Substitutions in a minibinder against a Holliday junction resolvase

The target is a Holliday junction resolvase from Acetobacteraceae, possibly a single domain of it. Enzymes of this kind cut the four-way DNA junctions that form during recombination. The binder is a 65-residue minibinder. Every structure and every change in binding described here is computed by a model that scores predicted interfaces; nothing has been measured.

Target sequence: MLLALDLSTHTGWAAAEPSDVPRAGVWHLRGDGIGAYGTALQDCLDDLHKLCRFTRVVMEAPLPPGAQTHAATARIQLGLAAAVEMWAYQLSIPCQEASASTVRKAVIGNGRAKKDDVMAWVRRKGWSAIDDNAGDALALWEYARHRGPMQMRSAA

Starting design: QYTQLEYRLLGVLQFLADDLAKKGKKDGVKYLEKKYKNAKIKSKEEFEKDFKELVSDYEKILKEN

Here is the predicted structure of the unmutated complex.
């Protein structure tokens, strides 16, 4: 099963076989510091992996250094990305990434599409998302399901 | 409002309930939500118990017509 992640303390996830209708939701990560957030994220990954056996994980690429406006947010995003990469590595699951602009350009036709545009796109697909975190994960899932491992950047 | 263990179980509940809803098991969705949505979980042992029970209940609902 293909898993797509939009990493934050409210991590959006989307999952399905590439030919199926995707399921999506949000994991609320709690704790004090990135060690707690990363552990919580890995626990959530393990829970779903027991149920559906992921064979490929894709995540939204963190913003480049200097592109993020707040240092604490950048640290959390990089730390969560590392937690996913470590989890996938230990399980021999391919882990790949794409930027939000690349995904939105391919899926919506506009690399500068805003969150409202992503949510409108989700509704046009006939899918549902609880919020924009789940919506972004669905867009990434849609992007990745049409592309093989050699067509996306490896996060590992 | 929710602890991390309770949020973990809610994530699993959402995943399984969404699958049941897509398969037309509406009474099963209501049953799972009533039983697990507000479960109080104080330890990893309680989480593992509730996780196993939730999965077992989900599997039983799938087998029913």
């Amino acid at each position: 099963m293909l898993l797509a992640l939009d990493l934050s303390t409210h991590t959006g996830w989307a999952a399905a076989e590439p030919s199926d209708v995707p399921r999506a939701g949000v994991w609320h990560l709690r704790g004090d510091g990135i060690g707690a957030y990363g552990t919580a994220l890995q626990d959530c990954l393990d829970d779903l992996h027991k149920l559906c056996r992921f064979t490929r994980v894709v995540m939204e690429a963190p913003l480049p250094p200097g592109a993020q406006t707040h240092a604490a947010t950048a640290r959390i995003q990089l730390g969560l990305a590392a937690a996913v990469e470590m989890w996938a590595y230990q399980l021999s699951i391919p882990c790949q990434e794409a930027s939000a602009s690349t995904v939105r350009k391919a899926v919506i036709g506009n690399g500068r599409a805003k969150k409202d545009d992503v949510m409108a796109w989700v509704r046009r697909k006939g899918w549902s998302a609880i919020d924009d975190n789940a919506g972004d994960a669905l867009a990434l899932w849609e992007y990745a399901r049409h592309r093989g491992p050699m067509q996306m950047r490896s996060a590992a | 409002q929710y602890t991390q263990l309770e949020y973990r179980l809610l994530g699993v509940l959402q995943f399984l309930a969404d699958d049941l809803a897509k398969k037309g098991k509406k009474d099963g969705v209501k049953y799972l939500e009533k039983k697990y949505k507000n479960a109080k979980i104080k330890s990893k042992e309680e989480f593992e118990k509730d996780f196993k029970e939730l999965v077992s209940d989900y599997e039983k609902i799938l087998k029913e017509n």

In the predicted complex, the binder lies across a mixed surface. Target helices supply acidic D43 and D47 beside greasy L48, L51 and C52, while strands and loops supply W13, R23, H28 and R30. Helix 1 of the binder does most of the work. Its F15 is buried among W13, R23, L48, L51 and C52 of the target, and its R8 forms salt bridges with target D43 and D47. Near the start of the chain, the side chain of Q4 hydrogen-bonds to the backbone of target R30 and packs against R30 and A40, with Y7 close by on H28 and R30. From helix 3, F47, F51 and V55 pack on the target helix that carries D47, K50 and L51.

Each mutant below is compared with the parent sequence, meaning the best design so far. A mutant replaces the parent only if it is predicted to bind better.

1. Problem: Quick question: does Q14M, in the middle of helix 1, make the binder bind the target better? Solution: No, the model predicts worse binding, so the parent sequence stays. In the parent, Q14 lightly touches target A24, G25 and V26; M14 leaves them and only grazes I130. Binder K22 also loses its packing on target R23. A likely reason is that a greasy side chain replaces a polar one without finding a greasy pocket to fill.

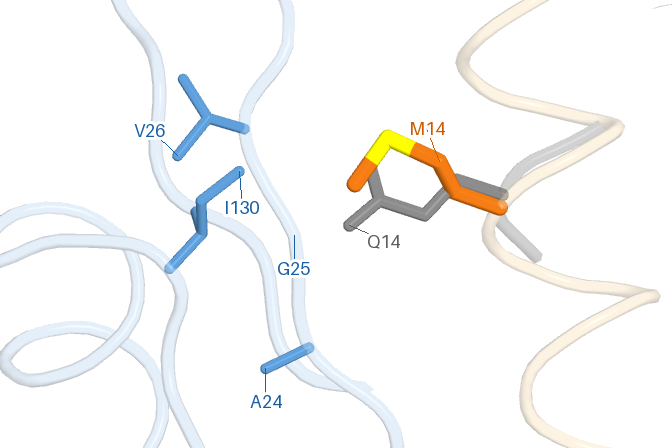
Close-up of Q14M with target A24, G25, V26 and I130; the old side chain is gray, the new one orange and the target's residues blue. Each close-up shows one of several predicted models, with close polar atoms joined by dashes; the text goes by what most predictions agree on, which may be fewer bonds.

2. Problem: When you have a moment, how does the R8L mutant compare with the parent sequence in its affinity for the target? This position is early in helix 1. Solution: It is predicted to fall far short, and R8 is kept. R8 packs on target D43 and pairs its positive charge with D43 and D47. The model cannot place the leucine mutant reliably, so its new contacts cannot be read. Leucine has no charge to offer two acids, which probably accounts for much of the loss.

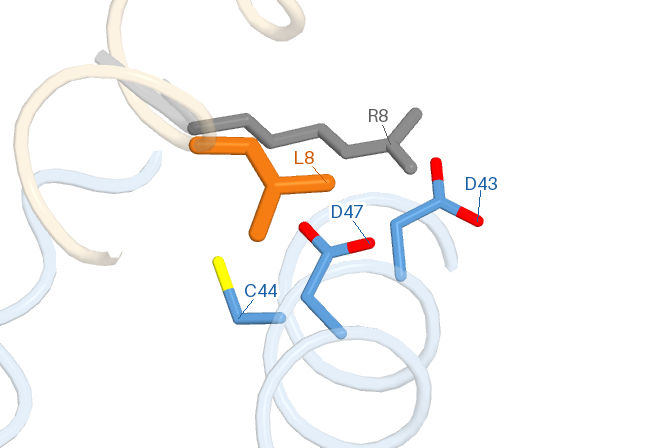
Close-up of R8L, laid onto the earlier design's pose, with target D43, C44 and D47.

3. Problem: Can you help me understand the effect of R8K on how well the binder recognises the target? This substitution keeps the positive charge. Solution: Predicted recognition suffers badly, and the parent sequence is unchanged. Again the model gives no trustworthy placement, so the fate of the salt bridges to target D43 and D47 is unknown. Since lysine is also positive, charge alone seems not to be enough here; arginine's larger, flatter head group may matter too.

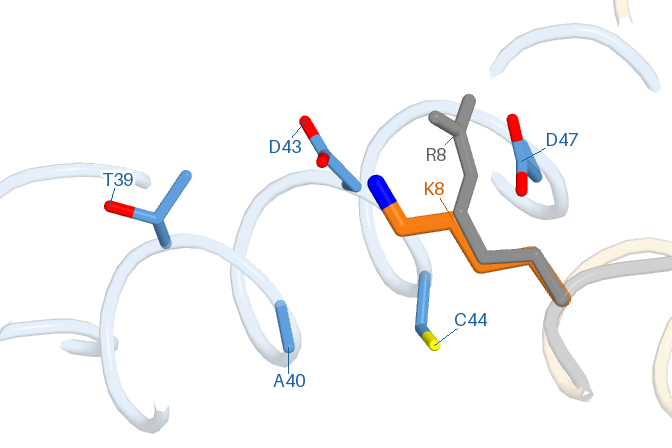
Close-up of R8K, laid onto the earlier design's pose, with target T39, A40, D43, C44 and D47.

4. Problem: Were the binder to carry F51M, on helix 3, how would it fare against the target relative to the parent sequence? Solution: Likely worse, by the model's estimate, so F51 remains. The phenylalanine packs on target D47, K50 and L51, whereas M51 makes only slight contact with D47. Binder V12 and F47 lose their packing on D47 as well. Methionine is greasy but thinner and more flexible than an aromatic ring, and it seems to cover this patch less well.

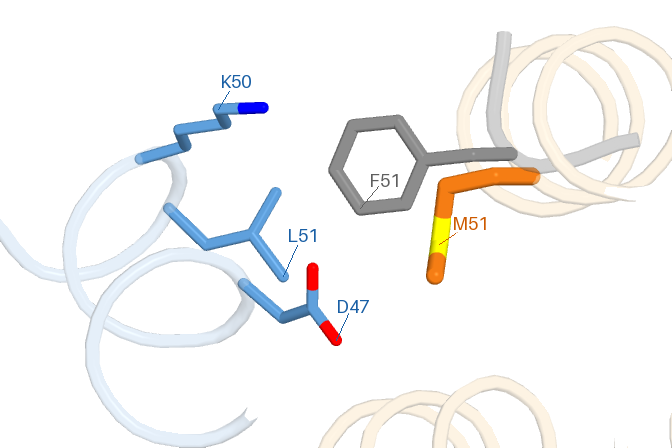
Close-up of F51M with target D47, K50 and L51.

5. Problem: Does the Q4N mutant, changed at the start of helix 1, still hold onto the target as well as before? Solution: No, it is predicted to hold on far less well, and Q4 stays. N4 keeps the side-chain hydrogen bond to the backbone of target R30 and the packing on R30, but loses A40. Binder Q1 even gains a hydrogen bond to R30. Asparagine is one carbon shorter, which plausibly explains the lost reach to A40, yet the contacts do not fully explain so large a drop.

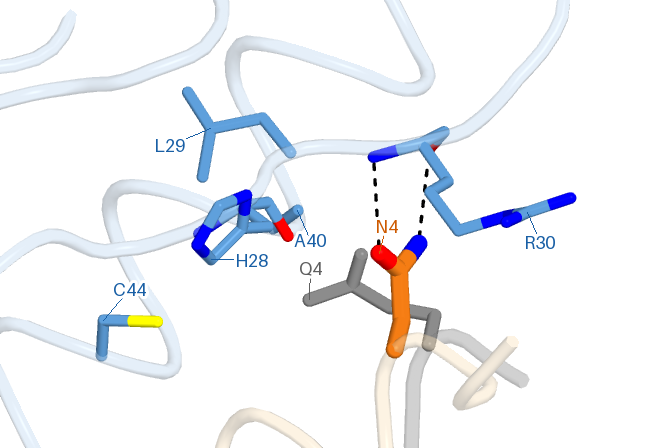
Close-up of Q4N with target H28, L29, R30, A40 and C44.

6. Problem: Tell me plainly whether F15T, at the centre of helix 1's contact face, helps or harms the binder's binding. Solution: It harms, and the predicted loss is large; the parent sequence keeps F15. The phenylalanine packs on target W13, R23, L48, L51 and C52. With threonine, the model finds no placement it can trust. Threonine is small and partly polar, so it probably cannot fill the greasy space that the ring occupies.

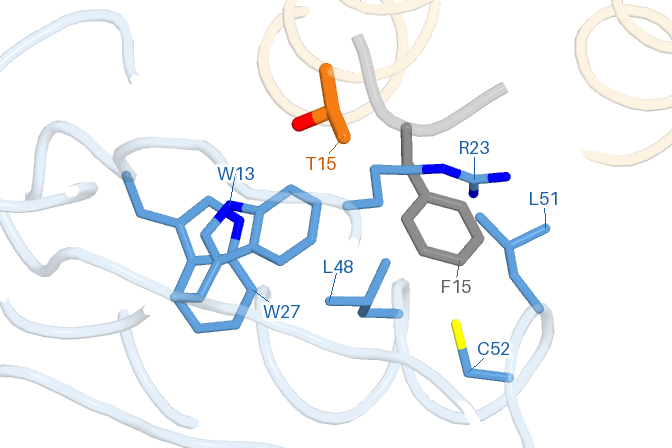
Close-up of F15T with target W13, R23, W27, L48, L51 and C52.

7. Problem: Does G11V, which puts a bulkier residue into helix 1, improve the binder's grip on the target? Solution: No, predicted binding gets worse, and G11 is retained. The substitution does gain something locally: G11 hardly meets target W27, while V11 packs against it. Elsewhere, however, binder K22 loses its packing on target R23, and V55 loses its packing on L51. The added bulk may shift the binder slightly, so that one new contact costs others.

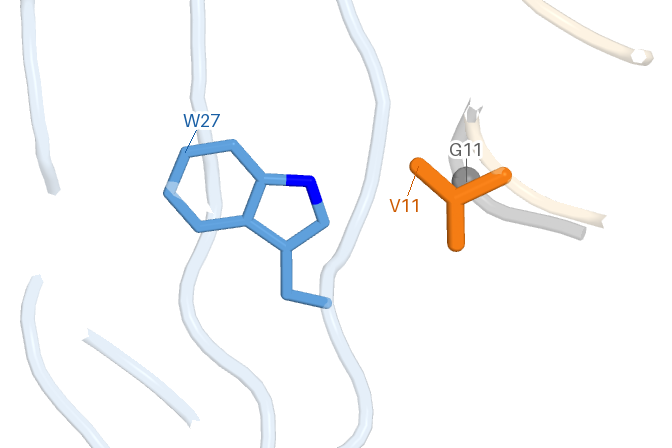
Close-up of G11V with target W27.

8. Problem: I would like to know how the F15I mutant measures up to the parent sequence in its affinity for the target. Solution: It falls short in the prediction, though less severely than F15T, and F15 stays. I15 still packs on target W13, L51 and C52 but gives up R23 and L48. Binder Q4, R8 and V12 pick up packing on H28, C44 and L51 respectively, while Y2 loses its backbone hydrogen bond to R30, Q4 loses A40 and Y7 loses R30. Isoleucine is greasy enough for this site but probably too small to fill it.

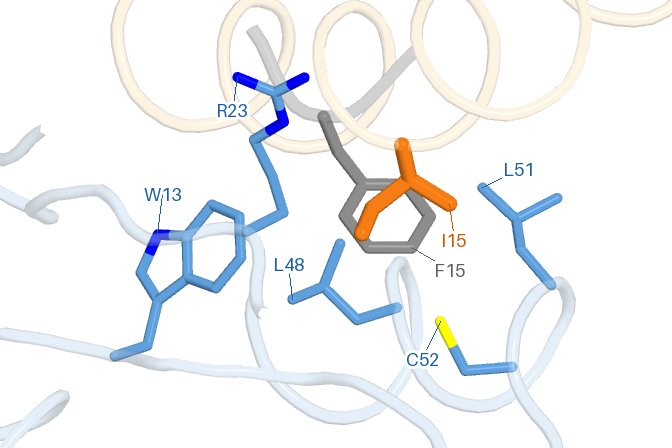
Close-up of F15I with target W13, R23, L48, L51 and C52.

9. Problem: I wonder what F15D, an acidic substitution at the same site, does to the binder's recognition of the target. Solution: Recognition is predicted to suffer greatly, so the parent sequence carries on with F15. The model gives no dependable position for the mutant. Although target R23 is nearby and positive, most of the residues around F15 are greasy, and burying a negative charge among them is likely to be costly.

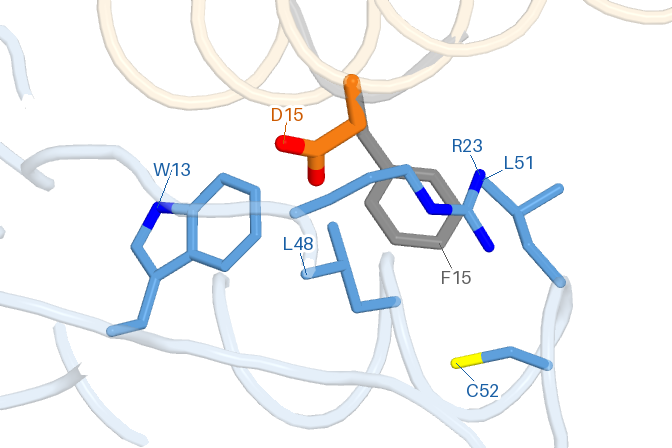
Close-up of F15D, laid onto the earlier design's pose, with target W13, R23, L48, L51 and C52.

10. Problem: If the binder carried D18E, further along helix 1, how would it fare against the parent sequence? Solution: Likely better, according to the model, and E18 becomes part of the new parent. Both D18 and E18 pack on target R23. Around them, binder R8 gains packing on D47, Q14 gains packing on W13, and the backbone of F15 gains a hydrogen bond to R23, while K22 loses its packing on R23. Glutamate keeps the negative charge and is one carbon longer, which may let it sit better beside R23.

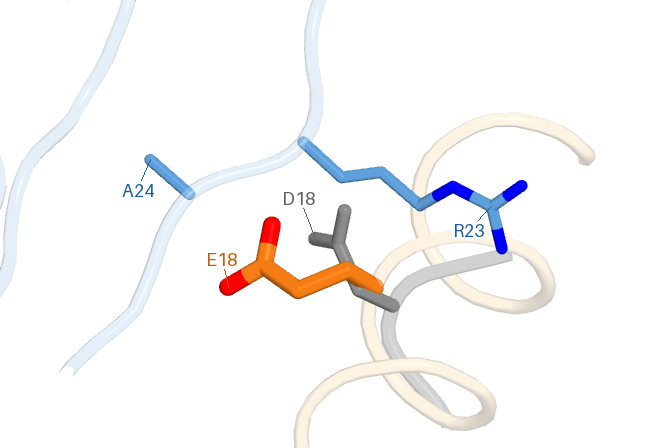
Close-up of D18E with target R23 and A24.

11. Problem: Does the Y2R mutant, altered in the loop before helix 1, hold onto the target as well as the E18 parent does? Solution: Yes, and the prediction is that it holds on better; the parent now carries R2 and E18. Y2 only brushes target R30 in this parent, whereas R2 makes a hydrogen bond to R30 through its backbone. Binder Q14 loses its packing on W13. Because the new bond does not involve the arginine side chain, the contacts do not show why arginine itself should be preferred.

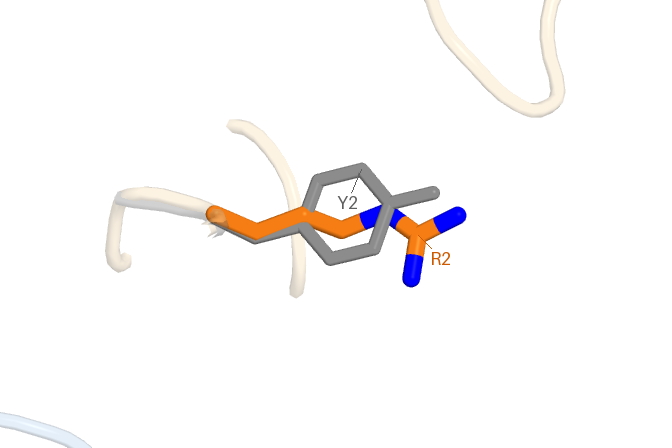
Close-up of Y2R, with no target residue close enough to be drawn.

12. Problem: Tell me plainly: is T3L, next door in the same loop, a help or a harm to binding? Solution: A harm, and a large one by prediction, so T3 stays. Both T3 and L3 touch target R30 only faintly. Binder Q14 gains packing on G25, but R2 loses its backbone hydrogen bond to R30. The greasy side chain may disturb the loop around it, though the visible contacts account for only part of so big a fall.

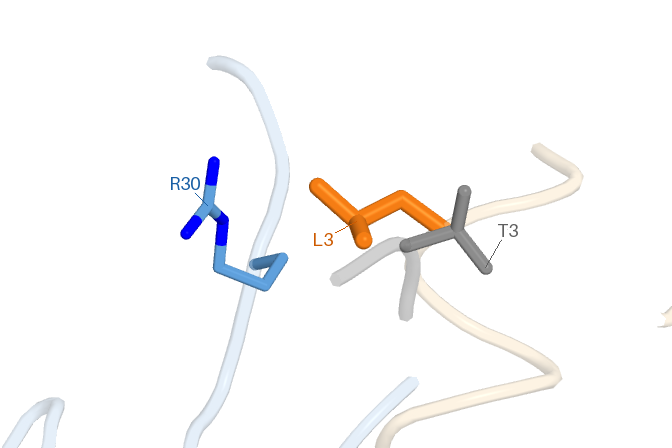
Close-up of T3L with target R30.

13. Problem: Does F15Y, which adds a hydroxyl group to the ring, make the binder bind the target better? Solution: No, predicted binding stays about the same, and the parent sequence keeps F15. Y15 packs on the same target residues, W13, R23, L48, L51 and C52, but the backbone hydrogen bond to R23 is gone. Binder D19 gains a salt bridge with R23, and F51 gains packing on K50. The ring seems to be what counts here, since both aromatic residues fill the site.

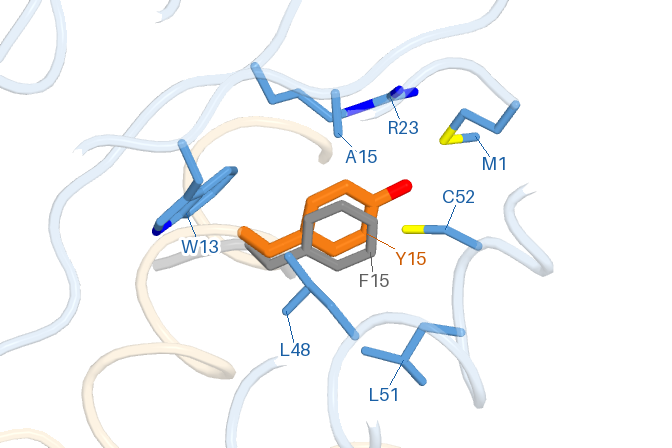
Close-up of F15Y with target M1, W13, A15, R23, L48, L51 and C52.

14. Problem: How does the F51R mutant compare with the parent sequence in its affinity for the target? Solution: It is predicted to fall short, and F51 is kept. F51 packs on target D47 and L51; R51 loses both and ends up near K50, which is also positive. Binder D19 gains a salt bridge with R23, but this does not rescue the prediction. Repulsion between like charges, together with the lost packing, is a reasonable explanation.

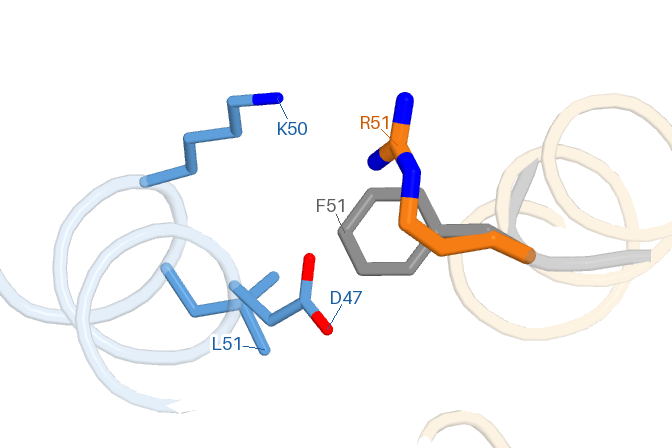
Close-up of F51R with target D47, K50 and L51.

15. Problem: Help me understand what F51E, the opposite charge at that position, does to recognition of the target. Solution: Recognition is predicted to suffer badly, and the parent sequence still has F51. E51 forms a salt bridge with target K50 but sits near D47, which is also negative, and the packing on D47 and L51 disappears. Binder R2 and F15 lose their backbone hydrogen bonds to R30 and R23, and V55 loses L51. One salt bridge apparently cannot repay the lost greasy contact.

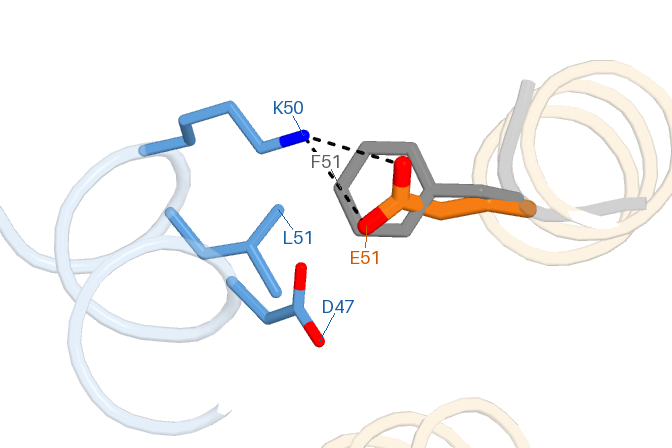
Close-up of F51E with target D47, K50 and L51.

16. Problem: Suppose the binder carried R8Y, an aromatic residue in place of arginine; how would it do against the parent sequence? Solution: Likely far worse, so R8 stays. In this parent, R8 packs on target D43 and D47 and forms salt bridges with both. The model cannot settle on a position for the tyrosine mutant. Tyrosine is large and can hydrogen-bond, but it normally carries no positive charge to balance the two acids.

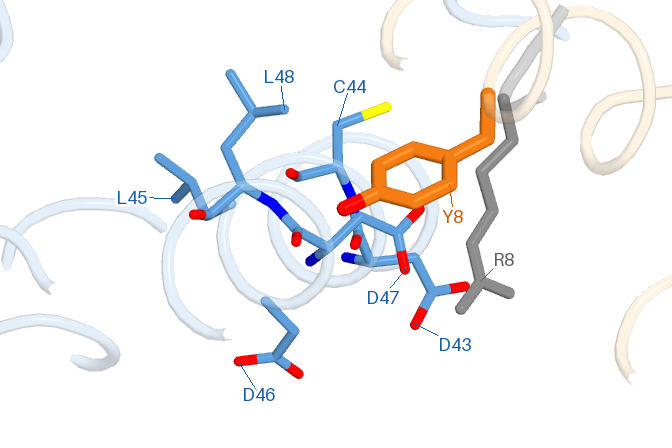
Close-up of R8Y, laid onto the earlier design's pose, with target D43, C44, L45, D46, D47 and L48.

17. Problem: Does the E18Q mutant, which removes a negative charge but keeps the side chain's length, hold the target as well as before? Solution: Yes, and the model expects it to hold better; the parent now carries R2 and Q18. The contacts at this position are unchanged: E18 and Q18 both pack on target R23 and hydrogen-bond through the side chain to the backbone of A24. Binder F15 gains packing on M1. The negative charge is evidently not required in the model, but the contacts do not explain why losing it helps.

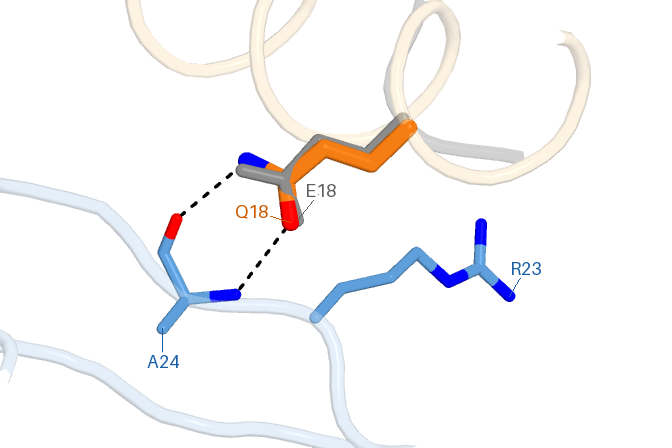
Close-up of E18Q with target R23 and A24.

18. Problem: With Q18 now in place, does F15Y help or harm the binder's binding? Solution: Neither, really: predicted binding is about the same, and F15 is kept. Y15 still packs on target W13, R23, L48 and C52, but gives up M1, L51 and the backbone hydrogen bond to R23. Binder Q14 gains W13 and D19 gains a salt bridge with R23, while D19's packing on R23 and R8's packing on D47 are lost, and K22 comes near the like-charged R23. These gains and losses seem to cancel out.

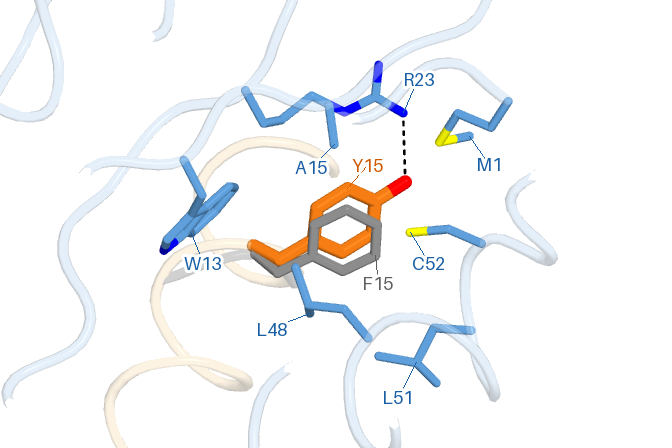
Close-up of F15Y with target M1, W13, A15, R23, L48, L51 and C52.

The best design overall is therefore the parent with Y2R and E18Q, the latter reached by way of D18E. It is predicted to bind far better than the starting design.

Final design: QRTQLEYRLLGVLQFLAQDLAKKGKKDGVKYLEKKYKNAKIKSKEEFEKDFKELVSDYEKILKEN

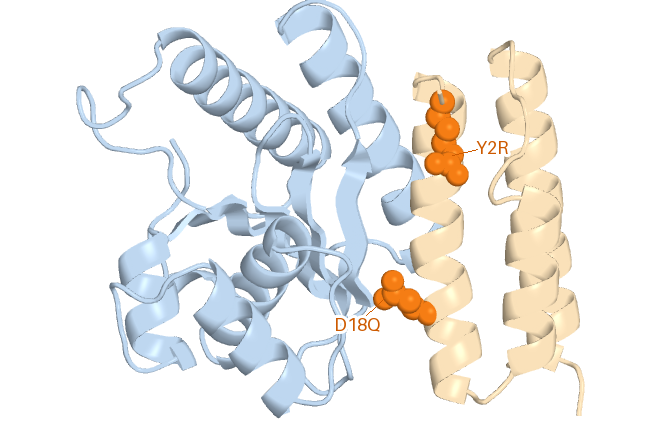
The whole final complex, with the target in pale blue, the binder in pale orange and the side chains that differ from the start shown as orange spheres.

What does this target want from a binder? The predictions favor a large aromatic residue at position 15, set among W13, R23, L48, L51 and C52 of the target. Phenylalanine and tyrosine score alike there, isoleucine is weaker, and threonine and aspartate are much weaker. Position 8 calls for arginine facing D43 and D47; leucine, lysine and tyrosine all do far worse, so neither positive charge nor size is enough alone. Position 51 favors phenylalanine over methionine or either charge, with glutamate the poorest choice.

Position 18 suits a side chain of glutamate's length beside R23 and A24, and neutral glutamine is predicted to do best. Glutamine is also preferred at position 4, near R30 and A40, over the shorter asparagine, and at position 14 over methionine. In the final model, Q14 hydrogen-bonds through its side chain to the backbone of V26. At position 2, arginine is favored over tyrosine, for reasons the contacts leave open.

Avoid greasy replacements at positions 3 and 14 and added bulk at position 11, where a new contact with W27 comes with losses elsewhere. Y7, V12, L16, F47 and V55 also line the predicted interface, but no substitution tests them here, so their importance remains an open question.